A phenylalanine at the start of a strand, next to an arginine in the adjoining loop, marked one edge of the site on the target, an outer membrane beta-barrel protein from Vibrio. Beyond this pair lay a broad, mostly hydrophobic face of strands, against which rested a minibinder of four helices.

Target sequence: MRKISLFALMLVPLSANAFSPYNLGAQIGIGSIESSNSTVKGINGSFRVHPYLSAEAGYIEHGNVSAFNGDVDASSFYLAAKPTYPIGRFELHAKAGLNYYDASLSSANAWESGSQSGIGLVLGVGADLFLMRQLSIGASLQSFGMEVMDESARASSLTFNAHYHF

Starting binder sequence: DEDEYEDEYTEEEMEEIEELLMELAAMAEEWEDKGGVDEEDIEKFMKVFKKVAKIAAKDDEDESELIDLLMKALYKAAKKILN

Co-folded model of the target and the binder:
Amino acid sequence: MRKISLFALMLVPLSANAFSPYNLGAQIGIGSIESSNSTVKGINGSFRVHPYLSAEAGYIEHGNVSAFNGDVDASSFYLAAKPTYPIGRFELHAKAGLNYYDASLSSANAWESGSQSGIGLVLGVGADLFLMRQLSIGASLQSFGMEVMDESARASSLTFNAHYHF
Amino acid sequence: DEDEYEDEYTEEEMEEIEELLMELAAMAEEWEDKGGVDEEDIEKFMKVFKKVAKIAAKDDEDESELIDLLMKALYKAAKKILN
Repeated sequence: MRKISLFALMLVPLSANAFSPYNLGAQIGIGSIESSNSTVKGINGSFRVHPYLSAEAGYIEHGNVSAFNGDVDASSFYLAAKPTYPIGRFELHAKAGLNYYDASLSSANAWESGSQSGIGLVLGVGADLFLMRQLSIGASLQSFGMEVMDESARASSLTFNAHYHF
Repeated sequence: DEDEYEDEYTEEEMEEIEELLMELAAMAEEWEDKGGVDEEDIEKFMKVFKKVAKIAAKDDEDESELIDLLMKALYKAAKKILN
């Protein structure tokens, strides 16, 4: 395998007047599973494959909620297509993709406690505002499909984000 | 290179943006520390978030109006999630 130095990789995206195709960021907000709410947090990154289309990958903690006669703790890794539409310094976006979730249920009955992993749909919409060329803030409304002990559920969230673009 | 964005904000505006962003970060840390967010917490956060957005919009009436519209929609969404 050919070694690629960090300096060479950093030089390619930093061309003068170059488009800033990458971003890294964090999100925090509120969410719910089965009408029980929690604090949501995560990290993500995106790569712009086209002026109006990015790919986003991330990790999100949906939090701990009371549902399914117990306590649910859920998290997801996800990959989504992220079409975008620019309006001045704003960039509206939608997300569609898949998540690999892990959902754990703790019940009073130890035999009915357990965890489940699987694949679910990710959908979202949001808006980002560029404060500067390299810094945006924004908000997203997101929905992550999952199963908890073989029961279908959705983790919905409103998150606020900040992204560094390079 | 660096001159592409140096005059985007006055010194006073940049200081205000920095202070408001630090305030948002402090509120987010507070949410994690107490393990929850209620409607009052979200309202406070969104007011600060809106102030940052308004500074970035400057005198652009279309962007200011878009900010108002988006903030109303976000507040409605937050109330649905919390209730």

All structures and all gains or losses in binding were computed, and none was checked by experiment. Each variant was made by editing the template, the best binder found up to that point, and was compared with it.

## Variant 1: F45V/F49V

F45V/F49V shortened two aromatic side chains in the binder's third helix. Both had lain against target Phe160, and Phe49 also covered target Ile137 and Gly138. This binder was predicted to bind far less avidly than the template, which was kept. Both valines still met Phe160, but Val49 fell short of Ile137 and Gly138. A glycine leaves room on a strand's surface that a ring can fill, and valine was probably too small for the job.

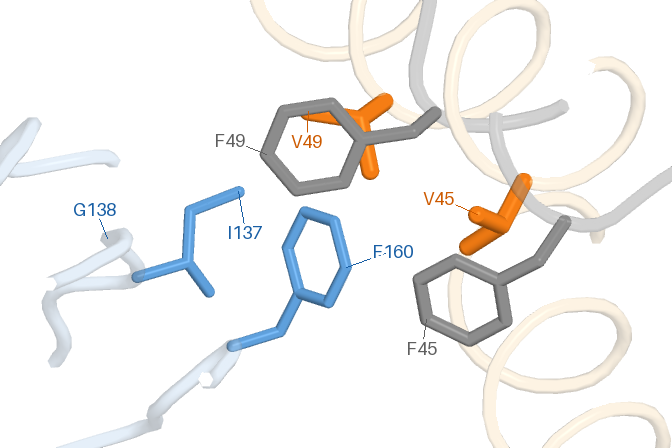
F45V/F49V beside target Ile137, Gly138 and Phe160, with old side chains gray, new ones orange and target residues blue. Dashes in these pictures mark polar contacts in a single prediction; the text follows the consensus of the predictions, so the two can differ.

## Variant 2: E8K/Y9G

E8K/Y9G fell at the end of the first helix. Binder Glu8 had formed a salt bridge with target Arg89, while Tyr9 hydrogen-bonded to that arginine and to the backbone of target Leu131. Predicted engagement of the target waned sharply, and the template stood. Neither new residue held a lasting contact, and binder Leu21 left Leu131. Binder Glu63 gained a salt bridge to Arg89, but this apparently could not offset the reversed charge and missing phenol.

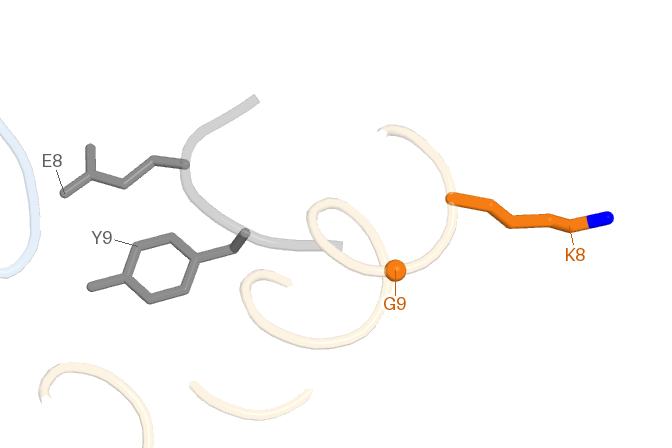
E8K/Y9G, with the old binder laid onto the new pose and no target residue near enough to draw.

## Variant 3: A28L/L82R

A28L/L82R altered binder Ala28, which had rested on target Ile28, and binder Leu82, which had rested on target Ile30. Computed binding strength seemed far lower than for the template, and the edits were dropped. The variant could not be placed reliably, so its contacts were unknown. Crowding at Ile28 or a charge beside Ile30 might have been responsible.

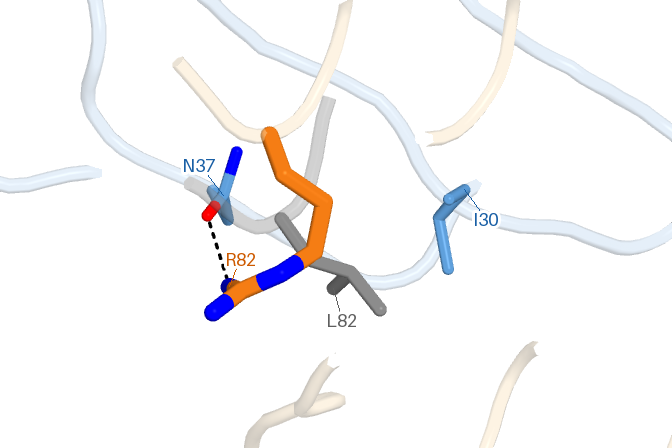
L82R near target Ile30 and Asn37.

## Variant 4: E2P/I67V/L74V

E2P/I67V/L74V combined an edit at binder Glu2, which had no regular partner, with two in the fourth helix. There Ile67 had touched target Phe90, and Leu74 target Ala139. This binder was expected to bind more avidly and became the template. Pro2 stayed clear of the target, and Val67 kept Phe90. Val74 now met target Leu158 and Phe160 as well as Ala139, while binder Leu70 gained target Ala127. Shorter side chains may have let the helix settle closer, although no edit was tested alone.

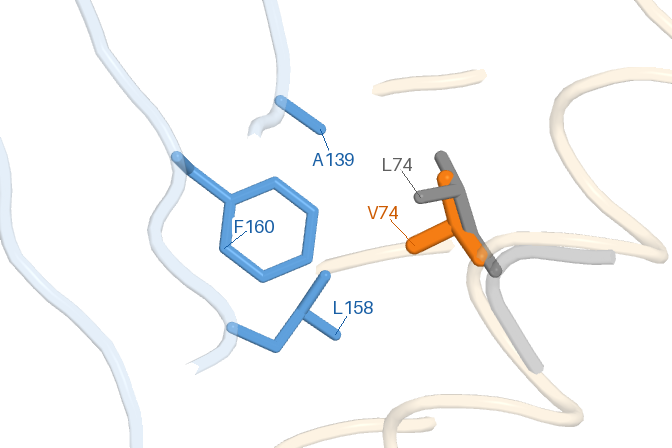
L74V among target Ala139, Leu158 and Phe160.

## Variant 5: A56Q/N83F

A56Q/N83F replaced binder Ala56, which had sat against target Leu129, and the terminal Asn83, which had no settled contact. Modelled engagement fell steeply, leaving the template in place. No dependable binding arrangement emerged. A long polar glutamine may have fitted poorly where a methyl group had met leucine, but the added phenylalanine could not be excluded as a cause.

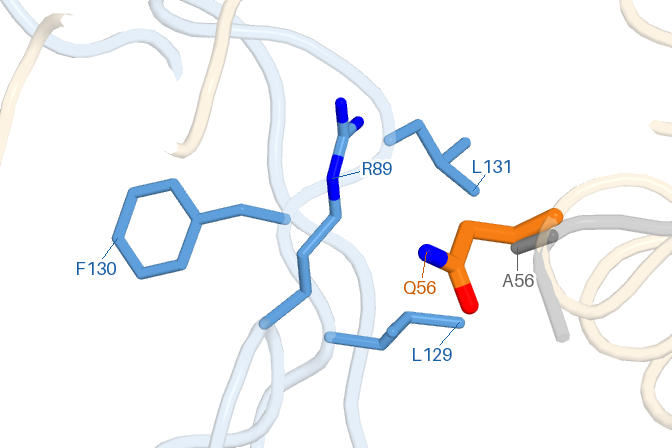
A56Q near target Arg89, Leu129, Phe130 and Leu131.

## Variant 6: Y9N/K58R/I81R

Y9N/K58R/I81R involved three separate parts of the binder. Tyr9 had leaned on target Leu131 and bonded to its backbone, Lys58 had grazed target Arg89, and Ile81 had nestled among target Ile30, Gly31, Ser157 and Leu158. Predicted binding strength was much lower, and the template was retained. Asn9 and Arg58 found no lasting partners. Arg81 kept Ile30 and Ser157 and hydrogen-bonded to target Ser156, but gave up Gly31 and Leu158. One new polar bond was probably poor compensation for nonpolar contact lost at both ends of the site.

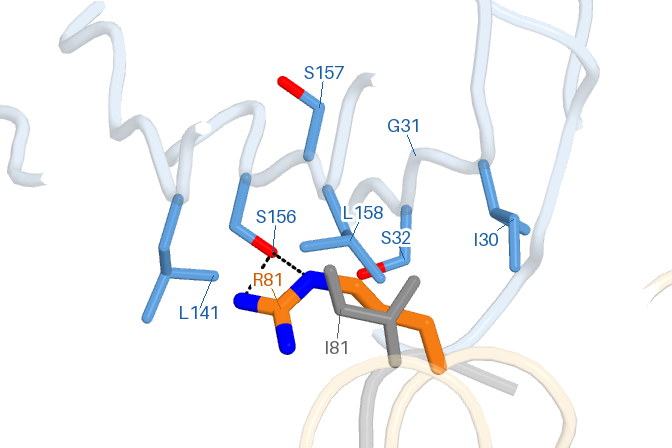
I81R beside target Ile30, Gly31, Ser156, Ser157 and Leu158.

## Variant 7: I42K/L66F

I42K/L66F changed binder Ile42, which had contacted target Ile30, and binder Leu66, which had contacted target Ile87 and Phe90. The resulting binder was predicted to hold the target far less avidly and was set aside. Lys42 added a hydrogen bond to target Asn37, and Phe66 kept the leucine's partners, but the whole binder shifted. New contacts formed elsewhere, while binder Tyr9 lost its bond to the target's Leu131 backbone and binder Ala28 left target Ile28. The added charge or bulk may have forced a poorer fit.

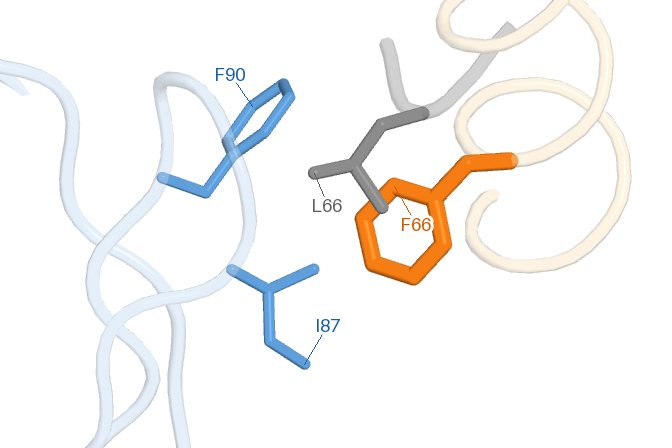
L66F against target Ile87 and Phe90.

## Variant 8: D3Y/A57T

D3Y/A57T altered binder Asp3 in the first helix and Ala57 in the third, neither of which had a regular target contact. Engagement intensified in the prediction, and this variant became the template. Tyr3 still had no steady partner, but Thr57 reached target Phe90 and Leu129, and binder Glu63 came to lie against target Arg89. The branched threonine plausibly filled a small gap, though a contribution from position 3 remained possible.

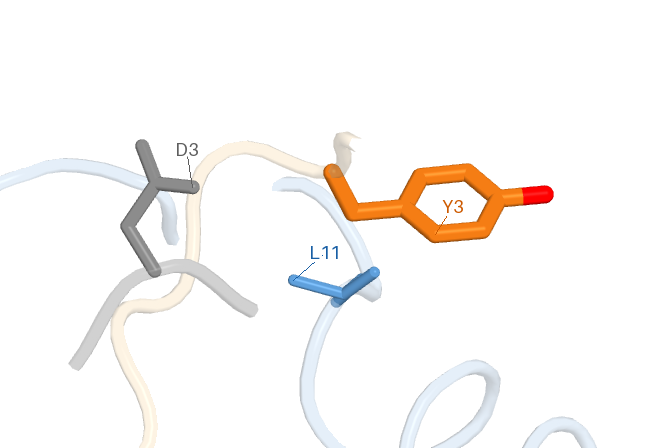
D3Y near target Leu11, with the old binder laid onto the new pose.

## Variant 9: E15K/A28G

E15K/A28G lay in the second helix, where binder Glu15 had no consistent partner and Ala28 touched target Ile28. Computed binding strength seemed level with the template, which was kept. Lys15 likewise made no lasting contact, and Gly28 only brushed Ile28. The alanine's methyl group therefore appeared to contribute little.

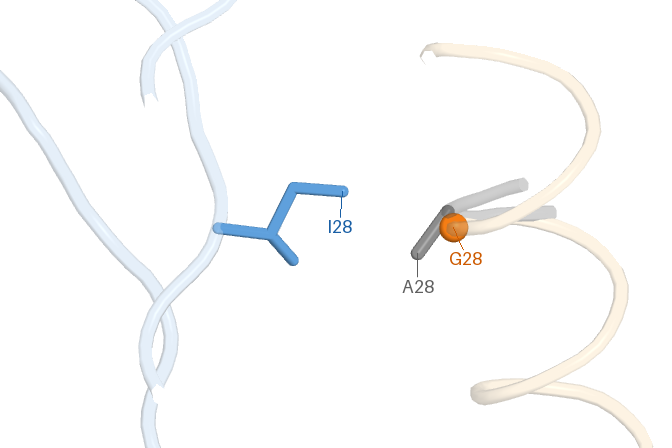
A28G beside target Ile28.

## Variant 10: F45L/L70I

F45L/L70I exchanged binder Phe45, which had rested on target Phe160, and binder Leu70, which had spanned target Phe90 and Ala127. This binder was expected to bind much less avidly than the template and was discarded. Both new residues kept the same partners, yet binder Tyr9 no longer leaned on target Leu131, and binder Glu63 drew away from target Arg89 and Phe90. A change of shape at either position may have disturbed the fit farther along the interface.

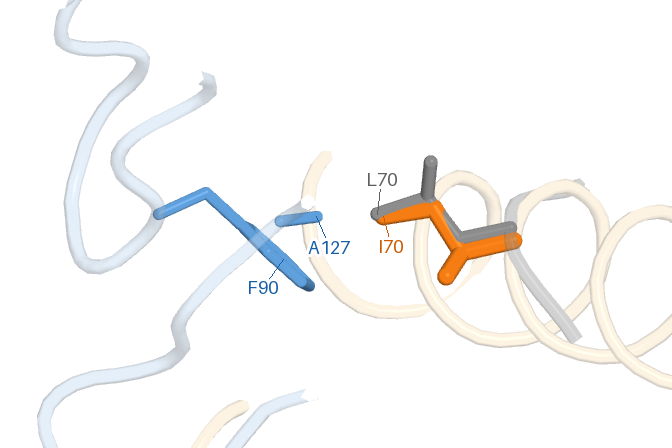
L70I beside target Phe90 and Ala127.

## Variant 11: E15N/V67S/A78R

E15N/V67S/A78R replaced binder Glu15, which made no steady contact, Val67, which met target Phe90, and Ala78, which skimmed target Ile30 and Leu158. Predicted engagement waned greatly, so the template remained. The model gave no trustworthy placement for the variant. A hydroxyl and a large charged group on the fourth helix's nonpolar face were plausible causes, since both are costly to strip of water.

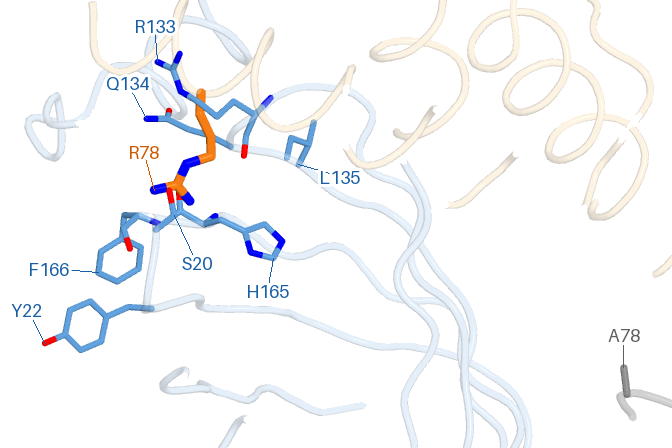
A78R with the variant laid onto the earlier design's pose, near target Tyr22, Arg133, Gln134, Leu135 and Phe166.

## Variant 12: M14I/L21Y

M14I/L21Y changed binder Met14, which had lain on target Met132, and binder Leu21, which had lain on target Leu131. Modelled binding strength was about equal to the template's, and the edits were not carried forward. Ile14 lost the methionine's contact. Tyr21 bonded to the backbone of target Phe7 and touched target Phe7, Leu11, Leu135, Ile137 and Ala162, while binder Glu32 lost its salt bridge to target Lys41. Gains and losses may have cancelled.

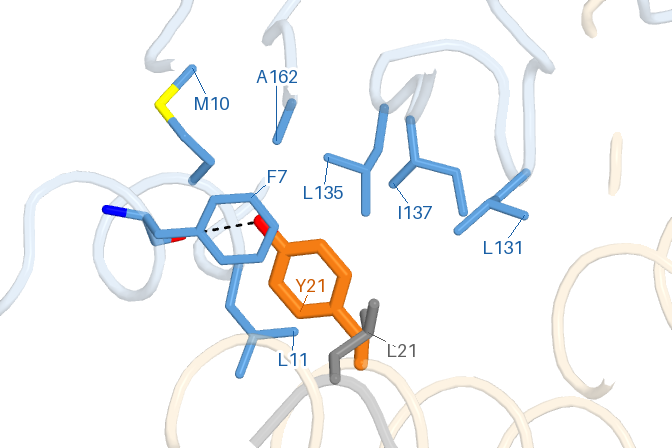
L21Y among target Phe7, Leu11, Leu131, Leu135, Ile137 and Ala162.

## Variant 13: E8L/Y9F/F45L

E8L/Y9F/F45L replaced binder Glu8 and Tyr9, polar partners of target Arg89, and binder Phe45, a neighbour of target Phe160. Tyr9 had also touched target Leu131 and bonded to its backbone. This binder was predicted to bind far less avidly, and the template stood. Leu8, Phe9 and Leu45 rested on Arg89, Leu131 and Phe160 respectively, but the salt bridge and the tyrosine's hydrogen bonds were gone. Nonpolar contact probably could not replace them, although F45L alone might have explained the decline.

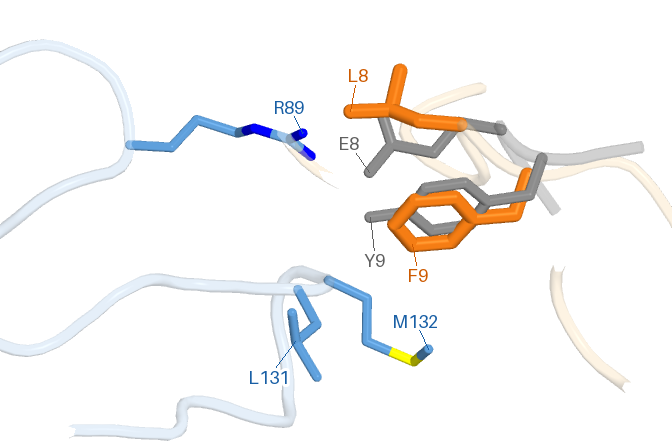
E8L/Y9F near target Arg89, Leu131 and Met132.

## Variant 14: W31V/A77W

W31V/A77W removed one binder tryptophan and introduced another. Trp31 had covered target Ile28, Gly29 and Phe160, and Ala77 had touched target Leu141. Computed engagement weakened markedly, and the variant was dropped. Val31 merely grazed target Thr39, Trp77 gained no partner beyond Leu141, and binder Val74 left target Ala139. The indole at 31 had probably suited the flat surface over the glycine, whereas one at 77 may have propped the fourth helix away.

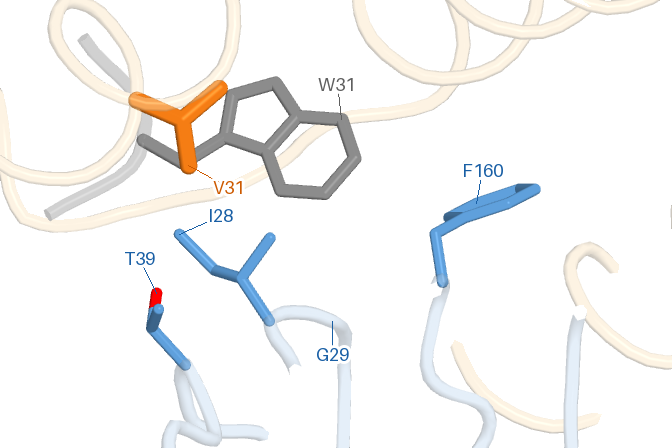
W31V near target Ile28, Gly29, Thr39 and Phe160.

## Variant 15: E11D/L70I

E11D/L70I paired an edit at binder Glu11, which had no regular contact, with one at Leu70, the neighbour of target Phe90 and Ala127. Predicted binding strength seemed level with the template, which stayed in use. Asp11 had no steady partner, and Ile70 kept both contacts. Since isoleucine was tolerated here, F45L was the likelier cause of the large decline in variant 10.

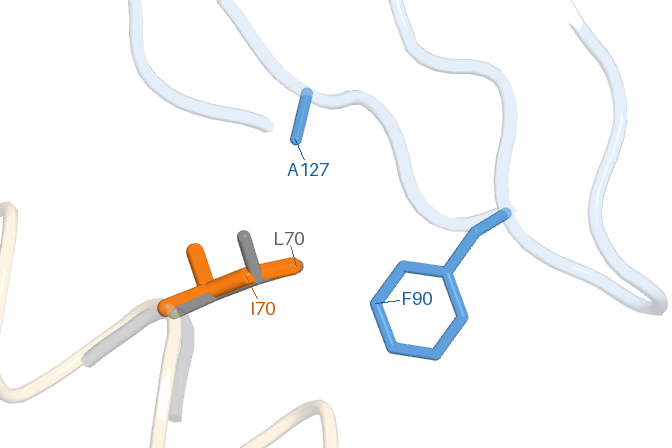
L70I against target Phe90 and Ala127.

## Variant 16: Y3F/E32I

Y3F/E32I changed binder Tyr3, which had no fixed partner, and binder Glu32, which had lain along target Lys41 and formed a salt bridge with it. This binder was expected to bind more avidly and became the template. Phe3 made no lasting contact, while Ile32 touched both Lys41 and target Ile28. The backbone of binder Gly35 gained hydrogen bonds to target Ser38 and Thr39. Nonpolar contact and a better seated loop may have outweighed the lost ion pair, although the two edits were not separated.

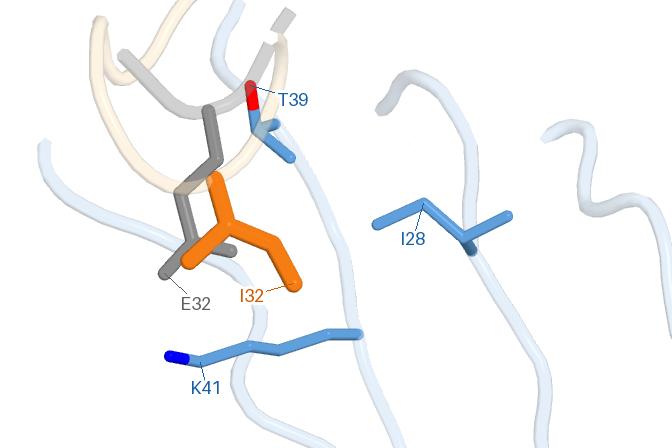
E32I beside target Ile28, Thr39 and Lys41.

## Variant 17: V37H/A53Y

V37H/A53Y enlarged binder Val37, a loop residue on target Ile30, and binder Ala53, which had lightly touched target Leu129. Predicted engagement waned, and the template was kept. His37 additionally met target Ser38 and Thr39, and Tyr53 reached target Phe90, Leu129 and Ile137, bonding to the last one's backbone. However, binder Trp31 and Gly35 lost backbone bonds to Thr39 and Ser38 respectively, and Trp31 left target Phe160. The extra bulk may have displaced better interactions than it supplied.

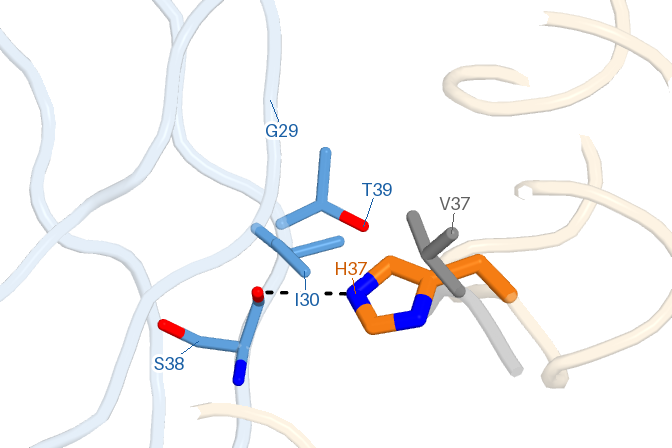
V37H near target Gly29, Ile30, Ser38 and Thr39.

## What the target asked of a binder

Variant 16 was the best design overall, carrying E2P/D3F/E32I/A57T/I67V/L74V relative to the start. It was predicted to bind far more strongly than the starting binder, with a confidently modelled interface.

Final binder sequence: DPFEYEDEYTEEEMEEIEELLMELAAMAEEWIDKGGVDEEDIEKFMKVFKKVAKIATKDDEDESELVDLLMKAVYKAAKKILN

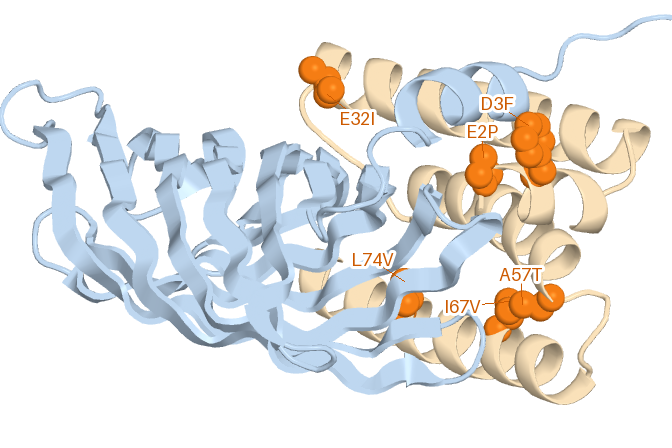
The whole final complex, with the target pale blue, the binder pale orange and side chains that differ from the start as orange spheres.

The predictions favored large aromatic side chains at binder positions 31, 45 and 49, around target Phe160 and the open surfaces over target Gly29 and Gly138. They favored compact side chains alongside: binder Thr57, Val67 and leucine or isoleucine at 70 around target Phe90, Val74 over target Ala139, and Ile42, Ile81 and Leu82 around target Ile30.

At the edges, the preferred chemistry depended on the partner. Target Arg89 and the Leu131 backbone suited the binder's acidic Glu8 and hydrogen-bonding Tyr9. Near target Lys41, the best design used nonpolar Ile32, followed by a loop whose backbone bonded to target Ser38 and Thr39.

Because edits always came in groups, the cautions were inferences. The predictions argued against shrinking the central aromatics, removing the polar groups at binder positions 8 and 9, placing lysine or arginine on the hydrophobic face, and adding bulk where it could unseat existing contacts.